# Reading an Interface: Helix Residues Against a RelE/ParE Family Toxin

D32 is the residue to find first. It is an acid on a helix of the target, and its surroundings are largely greasy: F20, F25, L28, V29 and Y33 on the helices, F65 and Y67 on the strands, and M47, M50 and M68 in the loops. A binder for this site has to cover a broad hydrophobic surface and also deal with a negative charge. The target is a type II toxin-antitoxin system toxin of the RelE/ParE family from Enterobacterales, the toxin half of a pair whose other half, the antitoxin, neutralizes it.

Target sequence: MACYKLTEDAREDLREIKGFSLKQFGGLVARDYLAGMRVTLQHLAEMPHMGTDEAEDLLPGVWSFPYMSHAIYYRVVTEGITVIGIIHQSRLPRRLLNRER

The binder is an 86-residue minibinder that meets the target with two helices. In the starting model, helix 1 of the binder laid E7, I10 and M11 against the target's F25, while F21 reached F65 and P66. Helix 2 placed L50 and L51 near the target's methionines, F61 near V29, D32, Y33 and M68, and both K64 and Y65 at D32.

Starting design: DEEDEDEEEIMEEQMQQFKKFLEFVIKKVKKVKKKKGGGHHHEKKKQAKLLVLTVKRQYKFFKKYNKNKKSIKKMKKLYKKLMKLA

In silico complex, binder last:
Amino acid sequence: MACYKLTEDAREDLREIKGFSLKQFGGLVARDYLAGMRVTLQHLAEMPHMGTDEAEDLLPGVWSFPYMSHAIYYRVVTEGITVIGIIHQSRLPRRLLNRER
Amino acid sequence: DEEDEDEEEIMEEQMQQFKKFLEFVIKKVKKVKKKKGGGHHHEKKKQAKLLVLTVKRQYKFFKKYNKNKKSIKKMKKLYKKLMKLA
Repeated sequence: MACYKLTEDAREDLREIKGFSLKQFGGLVARDYLAGMRVTLQHLAEMPHMGTDEAEDLLPGVWSFPYMSHAIYYRVVTEGITVIGIIHQSRLPRRLLNRER
Repeated sequence: DEEDEDEEEIMEEQMQQFKKFLEFVIKKVKKVKKKKGGGHHHEKKKQAKLLVLTVKRQYKFFKKYNKNKKSIKKMKKLYKKLMKLA
């Protein structure tokens, strides 16, 4: 019953990550990186409070969880999570502010 | 040559983030092991198990693809510490 959904912005984040990974590392590495991310998303859907509550520092109702060099940003919903962004950890998550507008 | 250096630099950055995550998970598991009872002990134990599984997957990724064996050796020491705790 627990599942994850991606906003359109989060889907675009994944496409960017896939493209970058393919360019830098080739198909094998990129595939395994994204497969691990999908497993992590499913685990977060099953235990949404495993992450860090970002309400004070970013946006109300937003949580984060690190995966490799990225941070997964999501909201907790009744049947799991909605992923709103997947942002490289060296970047400020300013993209998320525009998405909530 | 330059492309290889960029790949190694990017992979090393990922290793440093994984090190931070690994240290976080070690601390979390220690807290769960020390704390007895409480209303949420079962849930915290399940969360810790999922965190350990996430570490195992990320560690396997680095073992498979990281070309810097010195960095992997440092991570292996921390990983073994976590596996003994878990």

Every structure and every ranking here was computed; none has been tested in the laboratory. In each round, one or two substitutions were made in the working design, and the result replaced it only if it ranked higher.

## 1. Q14→T

The first substitution was Q14→T, on helix 1 of the binder. It scored level with the working design, which stayed as it was. Q14 had rested on the target's S69; the shorter T14 touched M68 instead. Nearby, the binder's Q58 gained hydrogen bonds to the backbone of P66 and M68, while R57 lost its contact with G36. These gains and losses may roughly have cancelled.

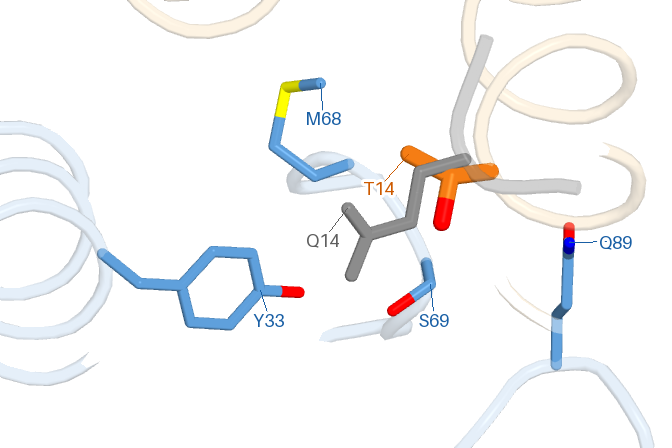
Close-up of Q14→T, with the old side chain in gray, the new one in orange and the target's Y33, M68, S69 and Q89 in blue. Throughout, dashed lines are the polar contacts of just the one model drawn; some don't hold up in repeat predictions, and the text doesn't count them.

## 2. L50→V with K64→N

Two substitutions on helix 2 came together: L50→V and K64→N. The pair was predicted to impair binding, so neither was kept. L50 had packed against the target's H43, M47 and M50, and K64 had formed a salt bridge with D32. The model placed neither new side chain with confidence. Asparagine has no charge to offer D32, and valine is smaller than leucine, so either change could have cost something; the round cannot divide the blame.

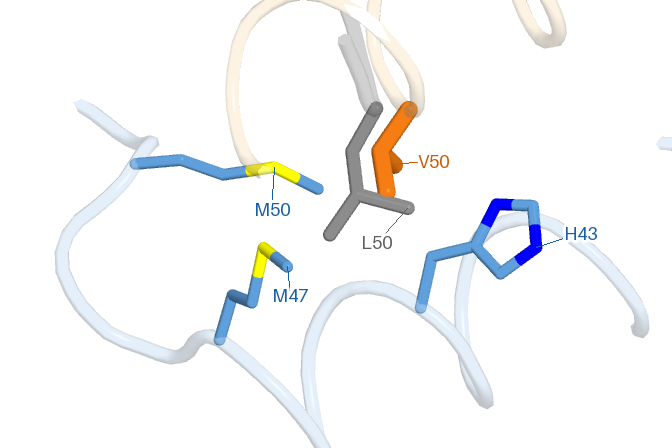
Close-up of L50→V, with the target's H43, M47 and M50.

## 3. L53→V

Next came L53→V, also on helix 2. The ranking did not move, and the working design was retained. L53 sat at the margin of the interface, with only a slight touch on the target's H43. V53 made a fuller contact with the same histidine, yet no predicted benefit followed. Both side chains are greasy and similar in size, which may be why the exchange mattered so little.

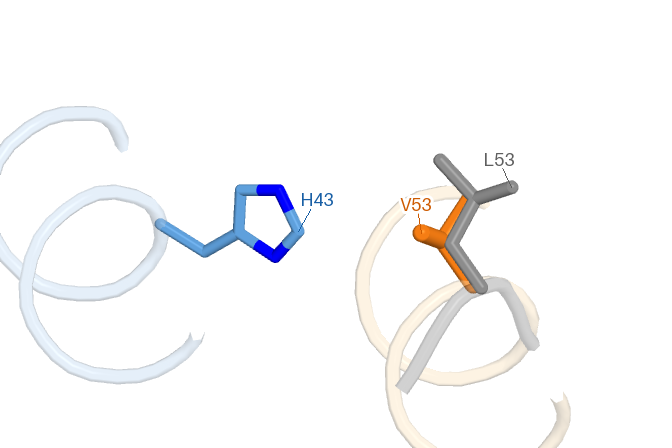
Close-up of L53→V, with the target's H43.

## 4. E7→M with E43→K

This round joined E7→M on helix 1 to E43→K on helix 2. Together they scored below the working design and were dropped. E7 had lain against the target's F25, and E43 had made only a glancing contact with M47. Neither replacement settled into a reliable position, so the model does not show what took the place of the old contacts. With two changes at once, the cause stays open.

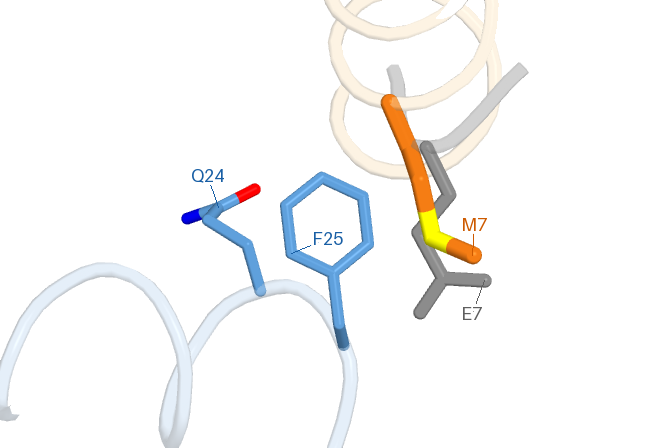
Close-up of E7→M, with the target's Q24 and F25.

## 5. E7→Q

Position 7 was then changed alone, by E7→Q. This was predicted to improve binding, and Q7 entered the working design. The glutamate had only packed on the target's F25. The glutamine kept that contact, added one with Q24, and formed a hydrogen bond to the backbone of Q24. A neutral but still polar side chain probably suits this spot, where an aromatic ring lies beside exposed backbone. The binder's T54 also picked up a contact with F65.

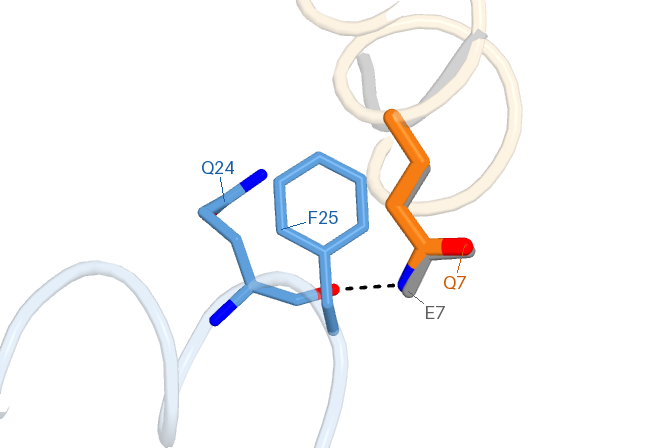
Close-up of E7→Q, with the target's Q24 and F25.

## 6. Q58→I with Y65→V

Two helix 2 residues changed here: Q58→I and Y65→V. The pair scored far below the working design and was rejected. Q58 had packed on the target's Y67 and M68, while Y65 had packed on V29 and D32 and hydrogen-bonded to D32. Neither new side chain was placed confidently. Valine cannot make a side-chain hydrogen bond to D32, which is one likely part of the loss, though the two effects cannot be separated.

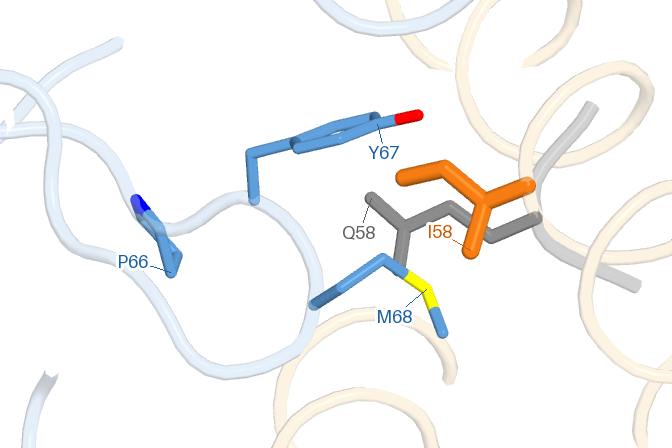
Close-up of Q58→I, with the target's P66, Y67 and M68.

## 7. F62→H

F62→H put a more polar ring on helix 2. The result was a tie, and F62 stayed. Before the change, F62 packed on the target's M68; afterwards, H62 did the same. Both side chains are flat and aromatic, so one could plausibly stand in for the other against a methionine.

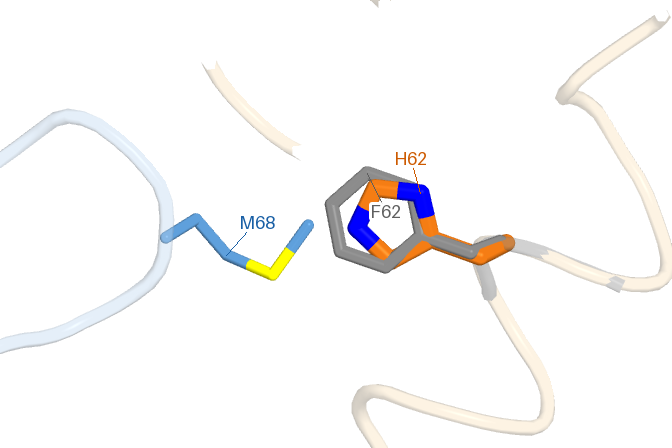
Close-up of F62→H, with the target's M68.

## 8. E13→I with Q58→I

Q58→I returned, this time accompanied by E13→I on helix 1. Predicted binding dropped sharply, and the working design was left alone. E13 had merely grazed the target's H88 and S90, whereas Q58 lay against Y67 and M68. Neither isoleucine had a dependable placement. Q58→I had now appeared in two heavily penalized pairs with different partners. That makes it a suspect, but it had still not been tried alone.

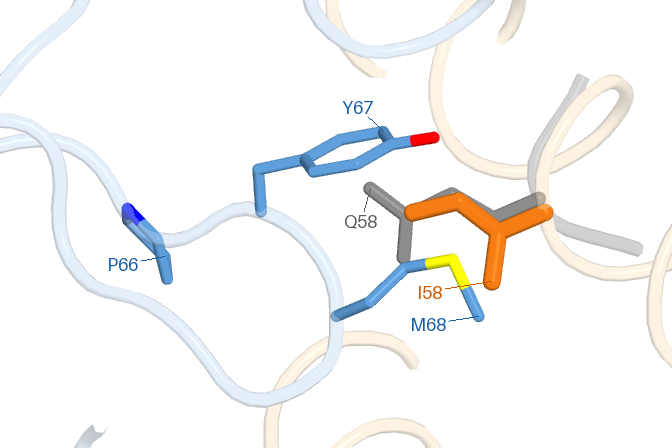
Close-up of Q58→I, with the target's P66, Y67 and M68.

## 9. L50→F

At position 50, L50→F replaced a branched chain with an aromatic ring. It ranked on a par with the working design and was not adopted. L50 had packed on the target's H43, M47 and M50. F50 held all three and extended to E46. Phenylalanine has no polar group with which to engage that acid, which may be why the extra reach brought no predicted gain.

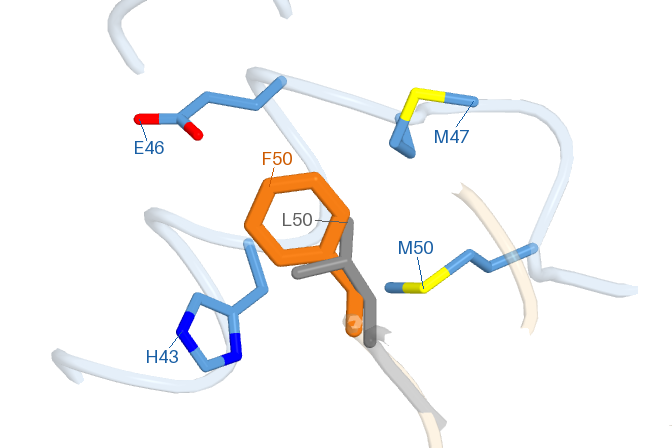
Close-up of L50→F, with the target's H43, E46, M47 and M50.

## 10. Q47→I

One turn of thought away, still on helix 2, the substitution was Q47→I. It scored above the working design and was taken up. Q47 had packed on the target's M47; I47 touched both M47 and M50. A greasy side chain between two methionines is a sensible match, and that probably helped. The gain came even though the binder's Q14 lost its contact with S69 and T54 lost its contact with F65.

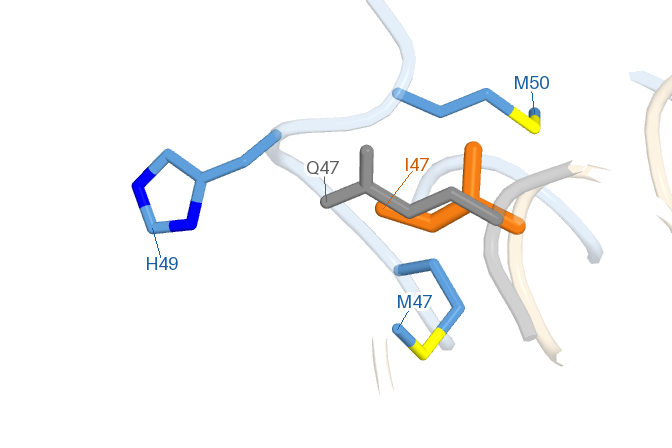
Close-up of Q47→I, with the target's M47, H49 and M50.

## 11. K64→F

K64→F tested the partner of D32 by itself. The predicted damage was large, and K64 remained. The lysine had formed a salt bridge with the target's D32; the phenylalanine had no trustworthy position. An uncharged ring cannot replace that salt bridge, the likeliest reason for the fall. Because nothing else changed, this result belongs to position 64 alone.

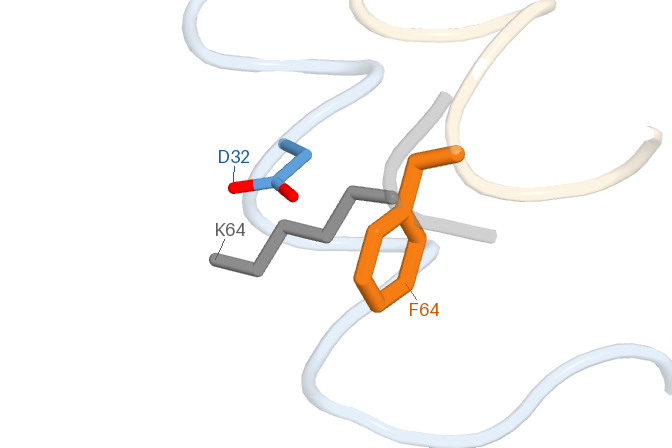
Close-up of K64→F, with the target's D32.

## 12. E13→F with L51→T

This round paired E13→F on helix 1 with L51→T on helix 2. It ranked far below the working design and was discarded. E13 had no more than a light touch on the target's H88, but L51 packed on M50 and F65. The model was unsure of both new side chains. Threonine is smaller and more polar than leucine, a poor exchange beside greasy neighbors, so L51→T may have done much of the harm. E13→F cannot be cleared, however.

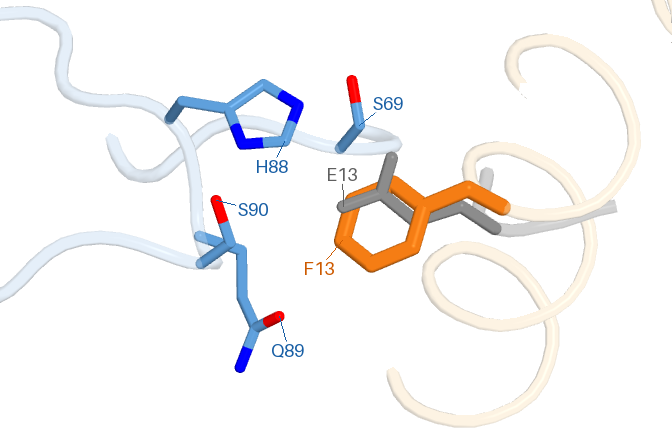
Close-up of E13→F, with the target's S69, H88, Q89 and S90.

## 13. I10→L with R57→I

I10→L on helix 1 was combined with R57→I on helix 2. The pair was predicted to improve binding, and both entered the working design. I10 had packed on the target's F20, Q24 and F25, while L10 kept only F25. I57 held the same two neighbors as R57 had, G36 and V39, and an uncharged side chain may suit them better. Elsewhere, the binder's F24 gained F65 and P66, and K28 gained a hydrogen bond to the backbone of G51, but Q7 lost its contacts with Q24 and F25. The credit belongs to the pair.

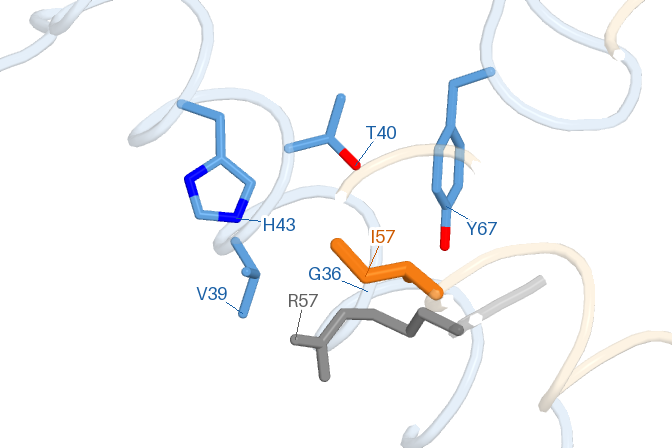
Close-up of R57→I, with the target's G36, V39, T40, H43 and Y67.

## 14. Q58→K with Y65→F

Positions 58 and 65 changed together again, now as Q58→K and Y65→F. The pair fell far short of the working design and was refused. Q58 had packed on the target's Y67 and M68 and hydrogen-bonded to the backbone of M68. Y65 had packed on V29 and D32, with hydrogen bonds to D32 and to the backbone of L28. Neither new side chain was confidently placed. Phenylalanine lacks tyrosine's hydroxyl group, so the loss of Y65's hydrogen bonds is a reasonable partial explanation.

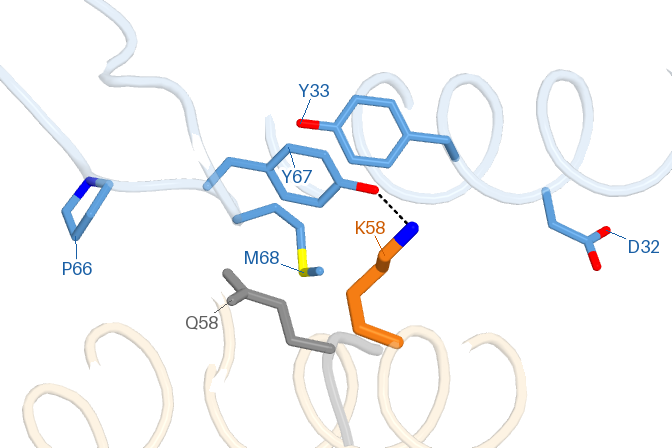
Close-up of Q58→K, with the target's D32, Y33, P66, Y67 and M68.

## 15. L10→F

L10→F placed a ring at the recently altered position on helix 1. It was predicted to impair binding, and L10 stayed. Both the leucine and the phenylalanine packed on the target's F25, so the contacts do not explain the drop. The larger side chain may simply be harder to accommodate, but that is a guess from size alone.

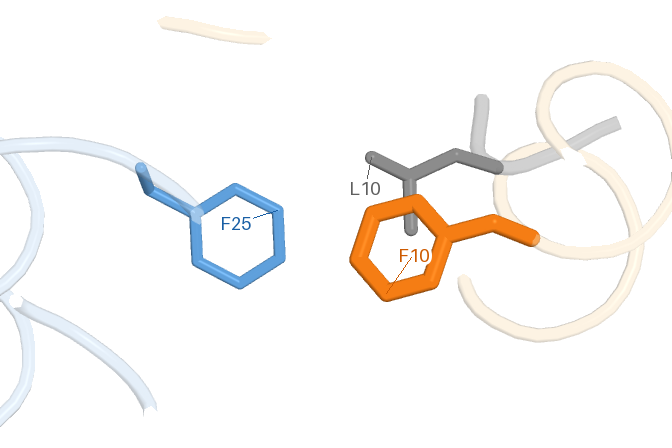
Close-up of L10→F, with the target's F25.

## 16. Q14→M

Position 14 came up again with Q14→M. It scored above the working design and was kept. By this stage Q14 had no steady contact with the target, while M14 packed on F25, Y33 and S69. A long, greasy side chain probably suits the two aromatic residues. Q7 also recovered its contacts with Q24 and F25, including the hydrogen bond to the backbone of Q24. In exchange, F24 lost F65 and P66, and K28 lost its hydrogen bond to G51.

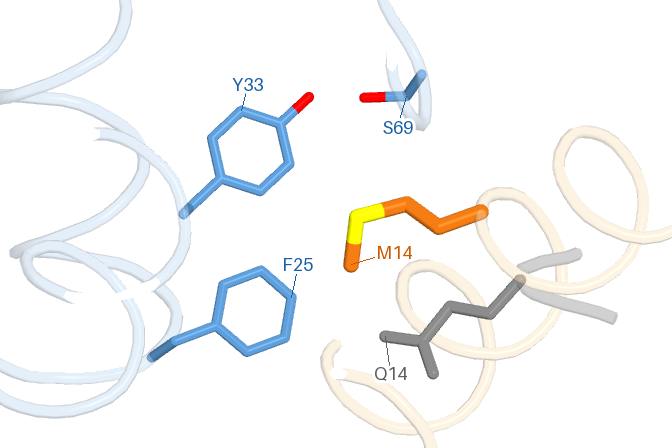
Close-up of Q14→M, with the target's F25, Y33 and S69.

## 17. F62→H

F62→H was repeated in the altered background. Once more it made no real difference, and the phenylalanine was retained. H62 only brushed the target's M68, where F62 had packed on it. The binder's M14 gained a contact with M68, while Q58 lost Y67. The new contact from M14 may have made up for the weaker one at position 62.

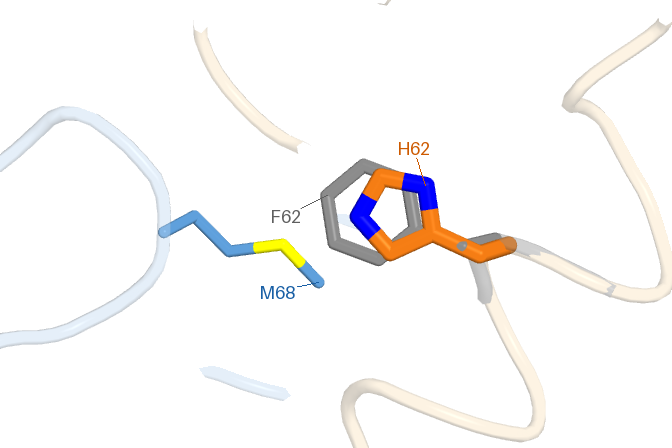
Close-up of F62→H, with the target's M68.

## 18. E43→K

E43→K, seen earlier only in a pair, was now made alone. It was predicted to be neutral, and E43 stayed. Both the glutamate and the lysine packed on the target's M47. Methionine is uncharged, so reversing the charge beside it may matter little. This also makes E7→M the likelier culprit in round 4, although the background had changed since then.

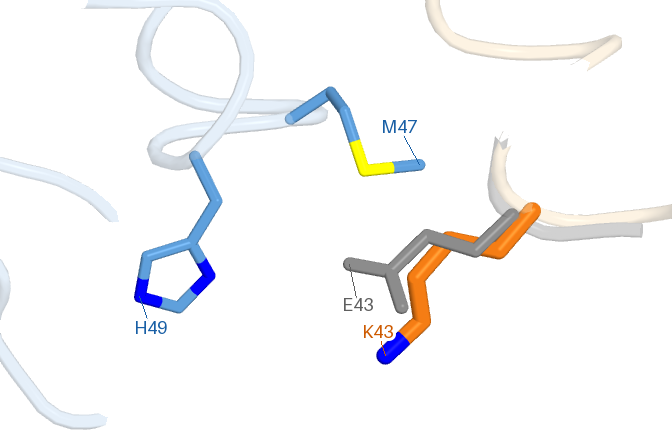
Close-up of E43→K, with the target's M47 and H49.

## 19. G39→K with L50→Y

G39→K, in the binder's loop, was joined to L50→Y on helix 2. Together they were predicted to improve binding, and both were adopted. Neither G39 nor K39 had a steady contact with the target. L50 had packed on H43 and M47; Y50 packed on H43, E46, M47 and M50 and hydrogen-bonded to E46. F50 had reached the same four residues without that bond or any predicted gain, so tyrosine's hydroxyl may be what helped. The contribution of G39→K remains unknown.

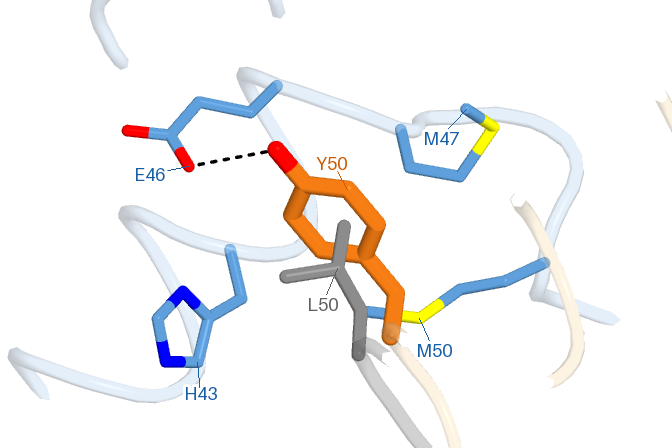
Close-up of L50→Y, with the target's H43, E46, M47 and M50.

## The final design

The design from round 19 was the best overall, and it ranked far above the starting design in predicted binding. It carries seven substitutions: E7→Q, I10→L, Q14→M, G39→K, Q47→I, L50→Y and R57→I.

Final design: DEEDEDQEELMEEMMQQFKKFLEFVIKKVKKVKKKKGGKHHHEKKKIAKYLVLTVKIQYKFFKKYNKNKKSIKKMKKLYKKLMKLA

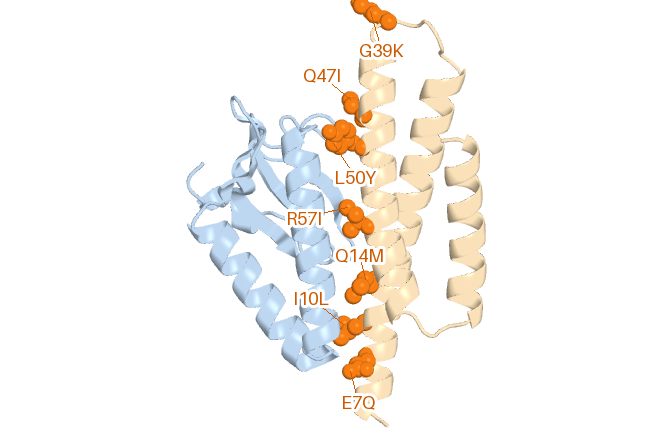
The whole final complex, with the target in pale blue, the binder in pale orange and the side chains that differ from the start as orange spheres.

## What this target wants from a binder

The predictions favor a mostly greasy two-helix surface with polar groups at a few chosen points. Around the target's D32, they favor keeping K64 for its salt bridge. Replacing it with phenylalanine alone was heavily penalized, and asparagine also fared poorly, though in a pair. Y65 and Q58 appear to belong to the same essential region. Every pair that altered either one ranked far lower, but neither was tested by itself, so their separate shares are uncertain.

Near F25, position 7 favors a polar, neutral glutamine that can also bond to the backbone of Q24. Methionine there came with a worse result, in a pair. Position 10 favors leucine over phenylalanine, while leucine's advantage over isoleucine is unproven because R57→I came with it. Position 14 favors a long, greasy methionine; threonine brought no gain in the earlier background.

Against M47 and M50, position 47 favors isoleucine. Position 50 favors a large side chain, with tyrosine the most promising because it can also bond to E46, subject to the doubt left by G39→K. L51 is best left greasy, since threonine there was part of a heavily penalized pair. Isoleucine at position 57 looks suitable beside G36 and V39, again with shared credit.

Positions 43, 53 and 62 tolerated the single substitutions tried, so they offer freedom more than predicted gain. The main things to avoid are removing the positive charge that faces D32, disturbing Q58 and Y65, and assuming that more contacts must mean better predicted binding: F50 added a contact and gained nothing.